# Editing a minibinder against a MarR family regulator

How can two helices grip a surface where greasy and charged groups sit side by side? This site on a MarR family transcriptional regulator mixes phenylalanine, prolines and alanines with arginines and glutamates, so a binder must cover nonpolar patches without stranding charges. All structures and outcomes here are computed predictions, not assay results.

Target: MITDQTRRRGPLALGGRLRRLSERIDEDARRIYGEFGVAFEQRWWGVMEQLVDQGPSSVSELARALGISQPSVSQTRRSMEAAGLIEARDDPRDARSRRIDLSPQGRALYARLEPVWAAMDRVAVELDAEAADVITTLDRLDAALARSSLYERVRRAIDGAGEPTGPGDGTGG

Starting binder: SLEEVLLEELRDLSEFFNLYYEAARRARESGDGEELRRALAYVYIIRRMIRTLYREYRRERARR

Here is the predicted structure of the unmutated complex.
């Protein structure tokens, strides 16, 4: 129960809540996959989708497409490679950059899991309804941060700490 | 090859299907309604997995 959570406003509380929810969803997804005989991590899904849609991709291309950091993509890549789901390709023109593609095992697993993902999508719709349109709210938050980042917003608040709050505040009135 | 992997996955899923099908039969005989519902739900999902894999297998064969 989060009875006094309203007193904890700010970026850290927001980030912590989002992280906790994501971890709960990932844990439940892992359990579901295991019951169907598959060792699959939910964080792999975005990489698989990009590779199916766009073909072989570099870490930097994946990071841009998924909206996450290159270190996060690299970590996910290594775990998928250990699971045999992707194949690395060398790029002789740039030894520091490698392209990644789905292995035959990765393509087969993608096809195998489509019905599970369809079921999870239906559940997401149900959860969204229970949570009073949380998906739209997340979209709005994403758009707001794209217009002005958390960094820029906090920077302005820090820089403006000694300024008047508005035209009416200076009147004493 | 992708064709060979798809066939291996289809064989694996067929065995998995039979495992849960037999689990459903045993649950029905023992009167364990909760296990029966769970096993049948898994049978239905695995059947859909077989259909998506078989569709991909046919697509891959058609490219030859």
């Amino acid at each position: 129960m989060i009875t006094d959570q309203t007193r904890r406003r700010g970026p850290l509380a927001l980030g912590g809540r989002l992280r906790r929810l994501s971890e709960r969803i990932d844990e439940d997804a892992r359990r579901i996959y295991g019951e169907f005989g598959v060792a699959f991590e939910q964080r792999w899904w975005g990489v698989m989708e990009q590779l199916v849609d766009q073909g072989p991709s570099s870490v930097s291309e994946l990071a841009r497409a998924l909206g996450i950091s290159q270190p996060s993509v690299s970590q996910t890549r290594r775990s998928m490679e250990a699971a045999g789901l992707i194949e690395a390709r060398d790029d002789p023109r740039d030894a520091r950059s490698r392209r990644i593609d789905l292995s035959p095992q990765g393509r087969a697993l993608y096809a195998r899991l489509e019905p599970v993902w369809a079921a999870m999508d239906r559940v997401a719709v149900e959860l969204d309804a229970e949570a009073a349109d949380v998906i739209t709210t997340l979209d709005r938050l994403d758009a707001a941060l794209a217009r002005s980042s958390l960094y820029e917003r906090v920077r302005r608040a820090i820089d403006g700490a000694g300024e008047p709050t508005g035209p009416g505040d200076g009147t004493g009135g | 090859s992708l064709e060979e992997v798809l066939l291996e996955e289809l064989r694996d899923l067929s065995e998995f299907f039979n495992l849960y099908y037999e689990a459903a039969r045993r649950a029905r005989e023992s009167g364990d309604g909760e296990e029966l519902r769970r096993a049948l739900a898994y049978v239905y999902i695995i059947r859909r997995m077989i259909r998506t894999l078989y569709r991909e297998y046919r697509r891959e064969r058609a490219r030859r």

Edits are always to the binder, and each candidate is compared with the best design so far.

## F16→L, Y42→R, Y44→R and I45→L

F16 in helix 1 touches target F36 and G37. In helix 2, Y42 meets target E35 and F36, I45 meets F36, and Y44 has no steady partner. Is binding lost with these four edits?

Yes, predicted binding declines. No reliable pose emerges, and no single edit can be blamed.

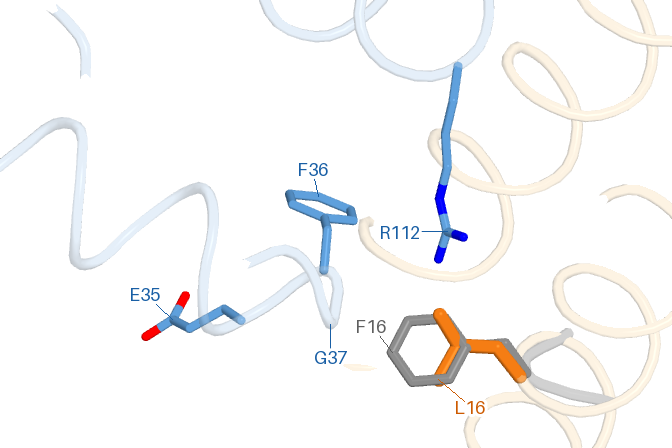
F16→L overlaid on the earlier pose, with the old side chain gray, the new orange, and target E35, F36, G37 and R112 blue. In every panel, a dashed line is a polar contact in that particular model; the text counts only contacts that most of the models share.

## R48→E

R48 in helix 2 rests against target P115. Is reversing its charge favourable or unfavourable?

Favourable, by prediction, and the edit is kept. E48 touches the same proline, so contacts don't explain the gain. It may ease repulsion within this arginine-rich helix.

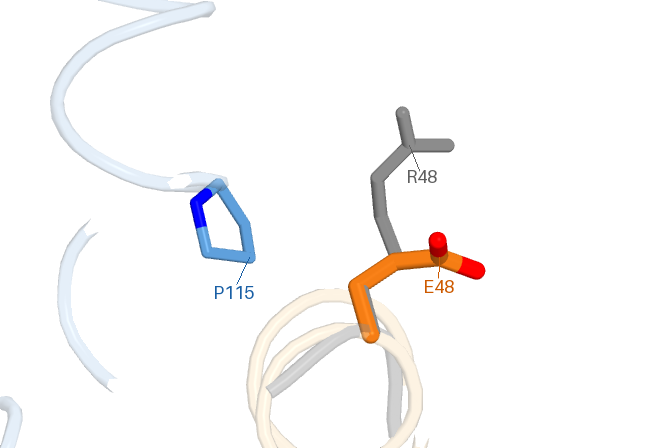
R48→E beside target P115.

## L2→H

L2, at the start of helix 1, lies against target P104 and R107. What happens to binding with histidine there?

Predicted binding deteriorates sharply, and the candidate finds no dependable pose. The more polar ring is probably a poor cover for proline and the carbon stem of arginine.

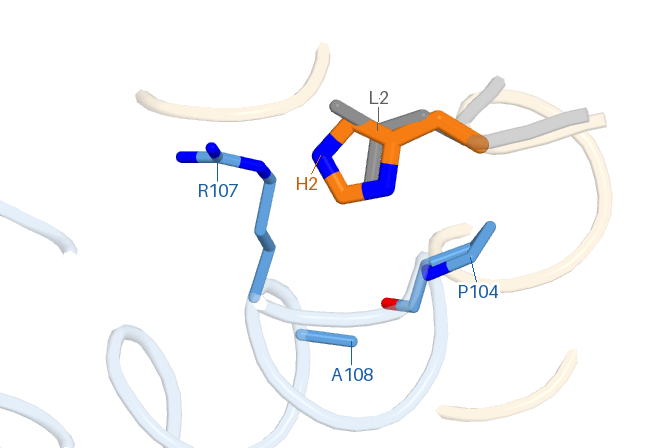
L2→H near target P104, R107 and A108.

## V5→F

V5, a turn further along, touches target P104 and Q105. Should I expect phenylalanine to leave binding intact, or change it?

Expect a change for the worse. The pose becomes uncertain, perhaps because the ring is too bulky for valine's space.

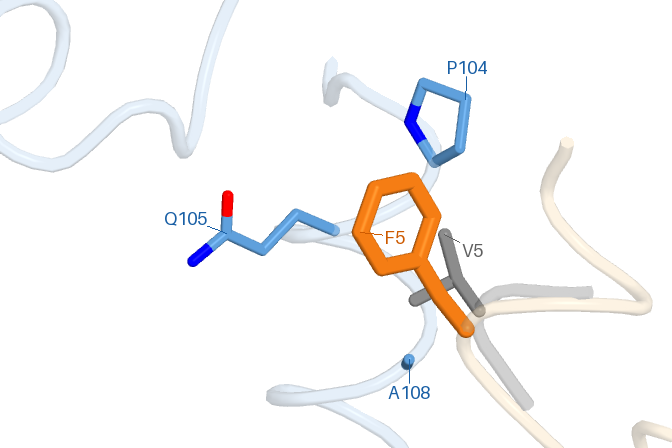
V5→F near target P104, Q105 and A108.

## L2→Y and T52→N

L2 covers target P104 and R107, while T52 in helix 2 hydrogen-bonds to the target's A111 backbone and touches P115. With both edits, is binding predicted to drop?

No, it's predicted to rise, and both carry forward. Y2 extends its coverage to target A108. N52 keeps the backbone bond and trades the P115 contact for a hydrogen bond to target E114. Either edit could account for the gain.

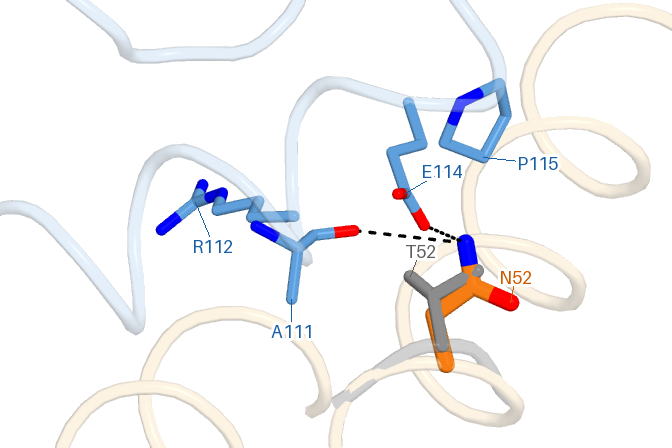
T52→N among target A111, R112, E114 and P115.

## V5→Q

V5 still sits against target P104 and Q105. Is binding lost with glutamine?

Yes, modelled binding declines. Q5 keeps both neighbours, but binder N52 loses its bond to the target's A111 backbone. A longer side chain may shift how the binder sits.

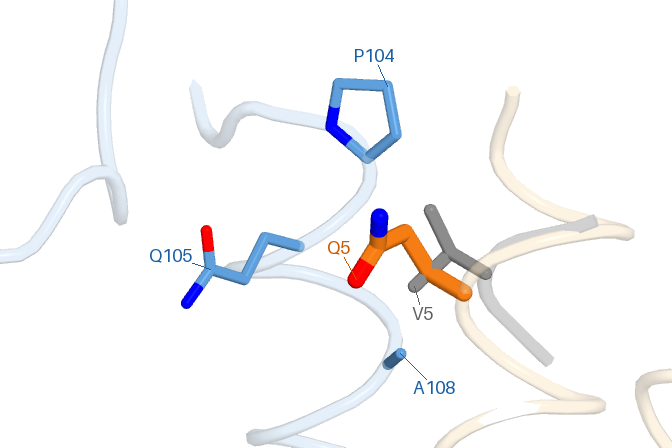
V5→Q near target P104, Q105 and A108.

## N52→H

N52 hydrogen-bonds to target E114 and the A111 backbone. Is histidine favourable or unfavourable here?

Neither; the prediction looks neutral, and N52 stays. H52 loses the backbone bond but keeps the one to E114, and new packing against target E114 and P115 may compensate.

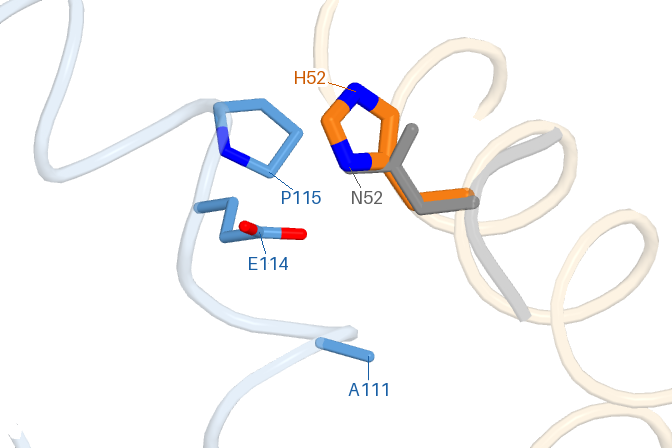
N52→H beside target A111, E114 and P115.

## Y2→F and N52→L

Y2 covers target P104, R107 and A108, and N52 bonds to target A111 and E114. What happens when both lose their polar groups?

Computed binding deteriorates. F2 keeps tyrosine's contacts, whereas L52 gives up both hydrogen bonds and only leans on target P115. That loss is the likelier cause, though the edits aren't separated.

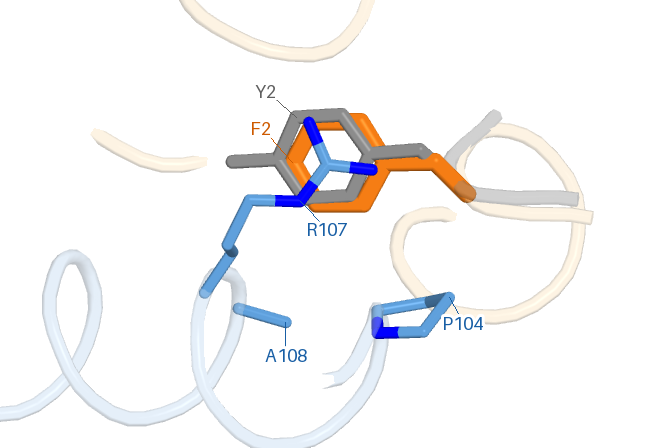
Y2→F beside target P104, R107 and A108.

## Y2→F and Y42→E

Y2 spans target P104, R107 and A108, while Y42 hydrogen-bonds to target E35 and touches F36. Should I expect this pair to leave binding intact?

No, expect a large change for the worse. No trustworthy pose results, but repulsion between binder E42 and target E35 is a plausible contributor.

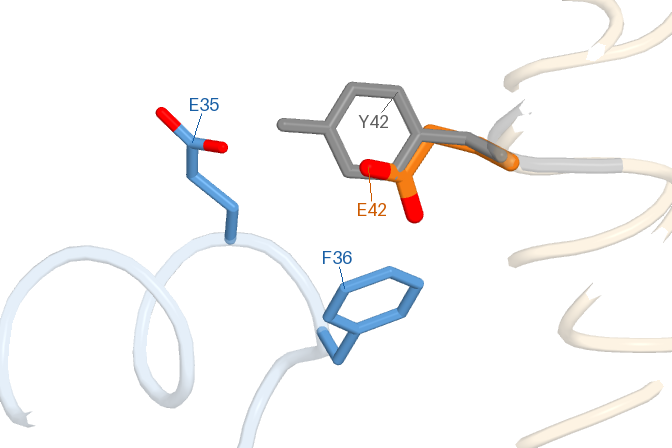
Y42→E overlaid on the earlier pose, near target E35 and F36.

## Y42→R

Assume arginine replaces the tyrosine facing target E35 and F36, with nothing else changed. Is binding predicted to drop?

No, it's predicted to rise, and R42 is kept. It still touches F36 and forms a salt bridge with E35, so complementary charge probably helps. The first candidate's decline therefore likely comes from its other edits or their combination.

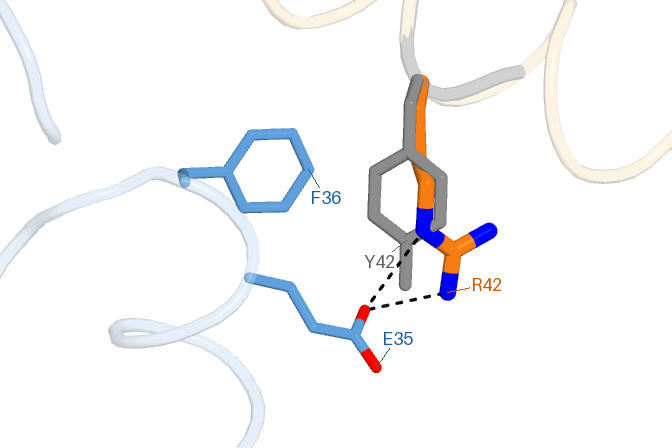
Y42→R beside target E35 and F36.

## Y2→L and I45→M

Y2 contacts target P104, R107 and A108, and I45 rests on target F36. Is binding lost with these edits?

Yes, predicted binding declines steeply. L2 no longer reaches A108, while M45 adds target P115 and V116. Those extra contacts may not repay the cost of ordering a flexible methionine.

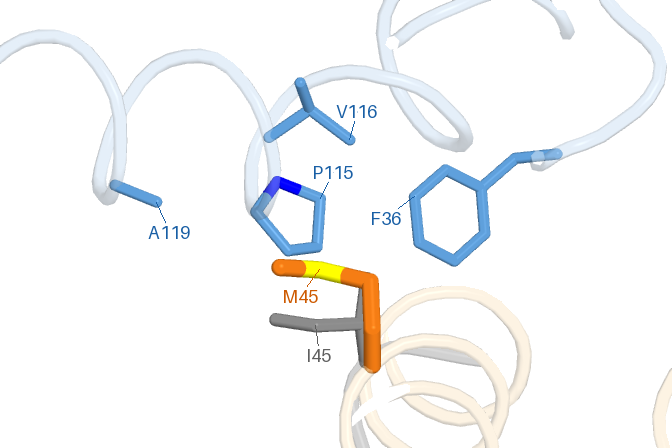
I45→M among target F36, P115, V116 and A119.

## Y2→L

Is it favourable or unfavourable to replace only the tyrosine over target P104, R107 and A108?

Unfavourable, by prediction. Leucine again misses A108, suggesting that the ring's reach matters. The decline is smaller than with I45→M included, so methionine appears to add its own penalty.

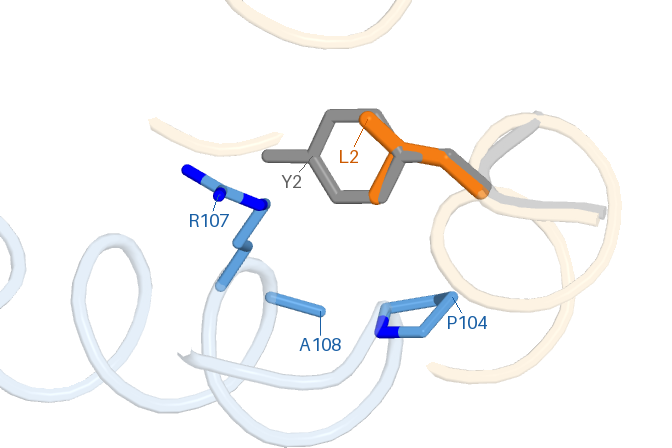
Y2→L beside target P104, R107 and A108.

## D12→L, L13→M, L53→V and E56→R

In helix 1, D12 forms a salt bridge with target R112, which L13 also touches. In helix 2, L53 covers target A108, A111 and R112, and E56 grazes A111. What happens with all four edited?

Modelled binding deteriorates. R56 settles against A111 and pairs with target E114, and M13 keeps its contact. But L12 forfeits the salt bridge and V53 loses A108, which may outweigh the gains.

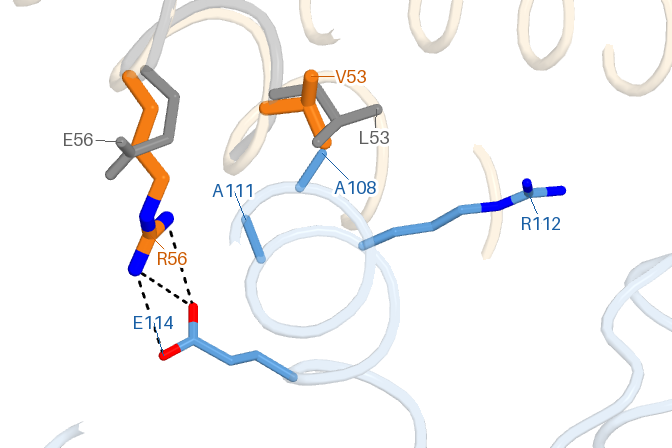
L53→V and E56→R near target A108, A111, R112 and E114.

## E9→Q, D12→E, F16→L and N52→S

E9 and D12 in helix 1 form salt bridges with target R112. F16 touches target F36 and G37, and N52 bonds to target A111 and E114. Should I expect these edits to leave binding intact, or change it?

Expect a change for the better; all four carry forward. Q9 hydrogen-bonds to R112 and adds contact with target A108, while E12 retains its salt bridge. L16 touches only F36, and S52 keeps both hydrogen bonds. The polar network may fit better, but no edit earns the credit alone.

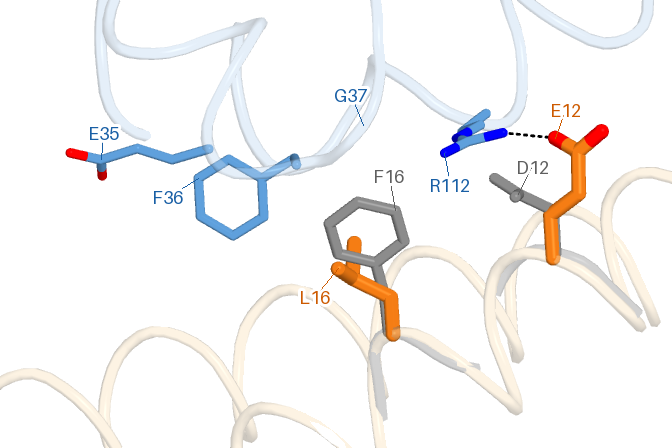
F16→L and D12→E near target E35, F36, G37 and R112.

## L13→Y and R42→H

L13 lies along target R112, and R42 pairs with target E35 while touching F36. With both replaced, is binding predicted to drop?

Yes, it's predicted to drop sharply. Y13 gains a hydrogen bond to the F36 backbone, but H42 loses the salt bridge. Binder Q9, E12 and L16 also lose their holds on target A108, R112 and F36, respectively. Lost charge and crowding by tyrosine could both contribute.

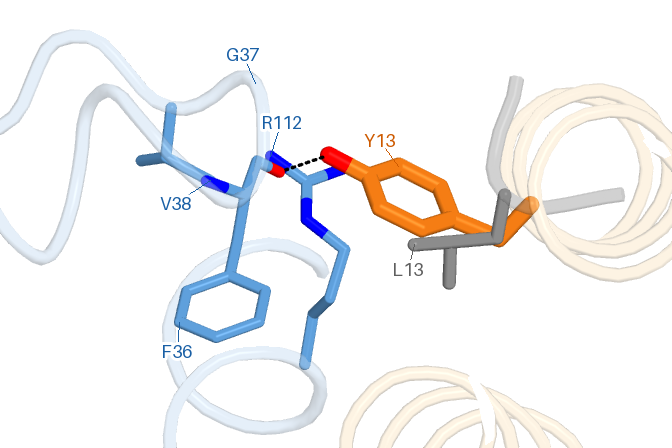
L13→Y near target F36, G37, V38 and R112.

## I46→Q

I46 in helix 2 presses against target F36. Is binding lost with glutamine?

Yes, predicted binding declines greatly. Q46 only brushes the ring, and binder L16 loses it too. A polar amide probably disrupts the hydrophobic cluster there.

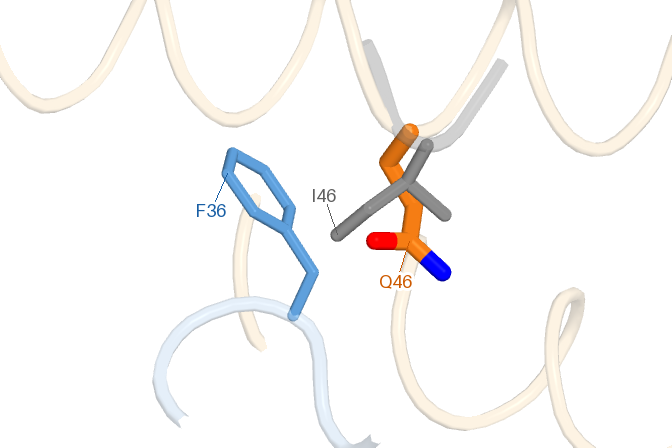
I46→Q beside target F36.

## What does this target want from a binder?

The best design overall carries L2→Y, E9→Q, D12→E, F16→L, Y42→R, R48→E and T52→S. It is predicted to bind far better than the starting design, with a confidently modelled interface.

Final binder: SYEEVLLEQLRELSELFNLYYEAARRARESGDGEELRRALARVYIIREMIRSLYREYRRERARR

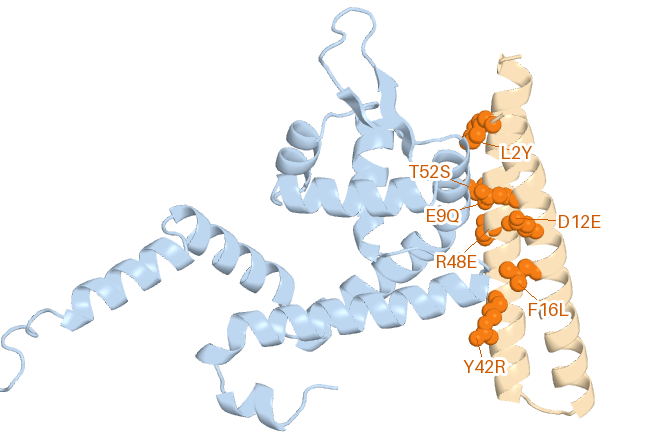
The final complex, with the target pale blue, the binder pale orange and side chains that differ from the start as orange spheres.

The predictions favour a nonpolar cluster around target F36, built from binder L16, I45, I46 and M49. Near target P104 and A108, they favour a broad tyrosine at binder position 2 and a compact valine at 5, with L6 and L53 completing the cover.

They also favour partners for the target's charges: arginine at 42 for E35, an acid at 12 alongside glutamine at 9 for R112, and a hydrogen-bonding side chain at 52 for E114. Glutamate is preferred to arginine at 48, for reasons the contacts leave open.

They disfavour histidine or leucine at 2, larger residues at 5, glutamine at 46 and probably methionine at 45. An acid at 42 and leucine at 12 or 52 also look unpromising, though that evidence comes only from combined edits.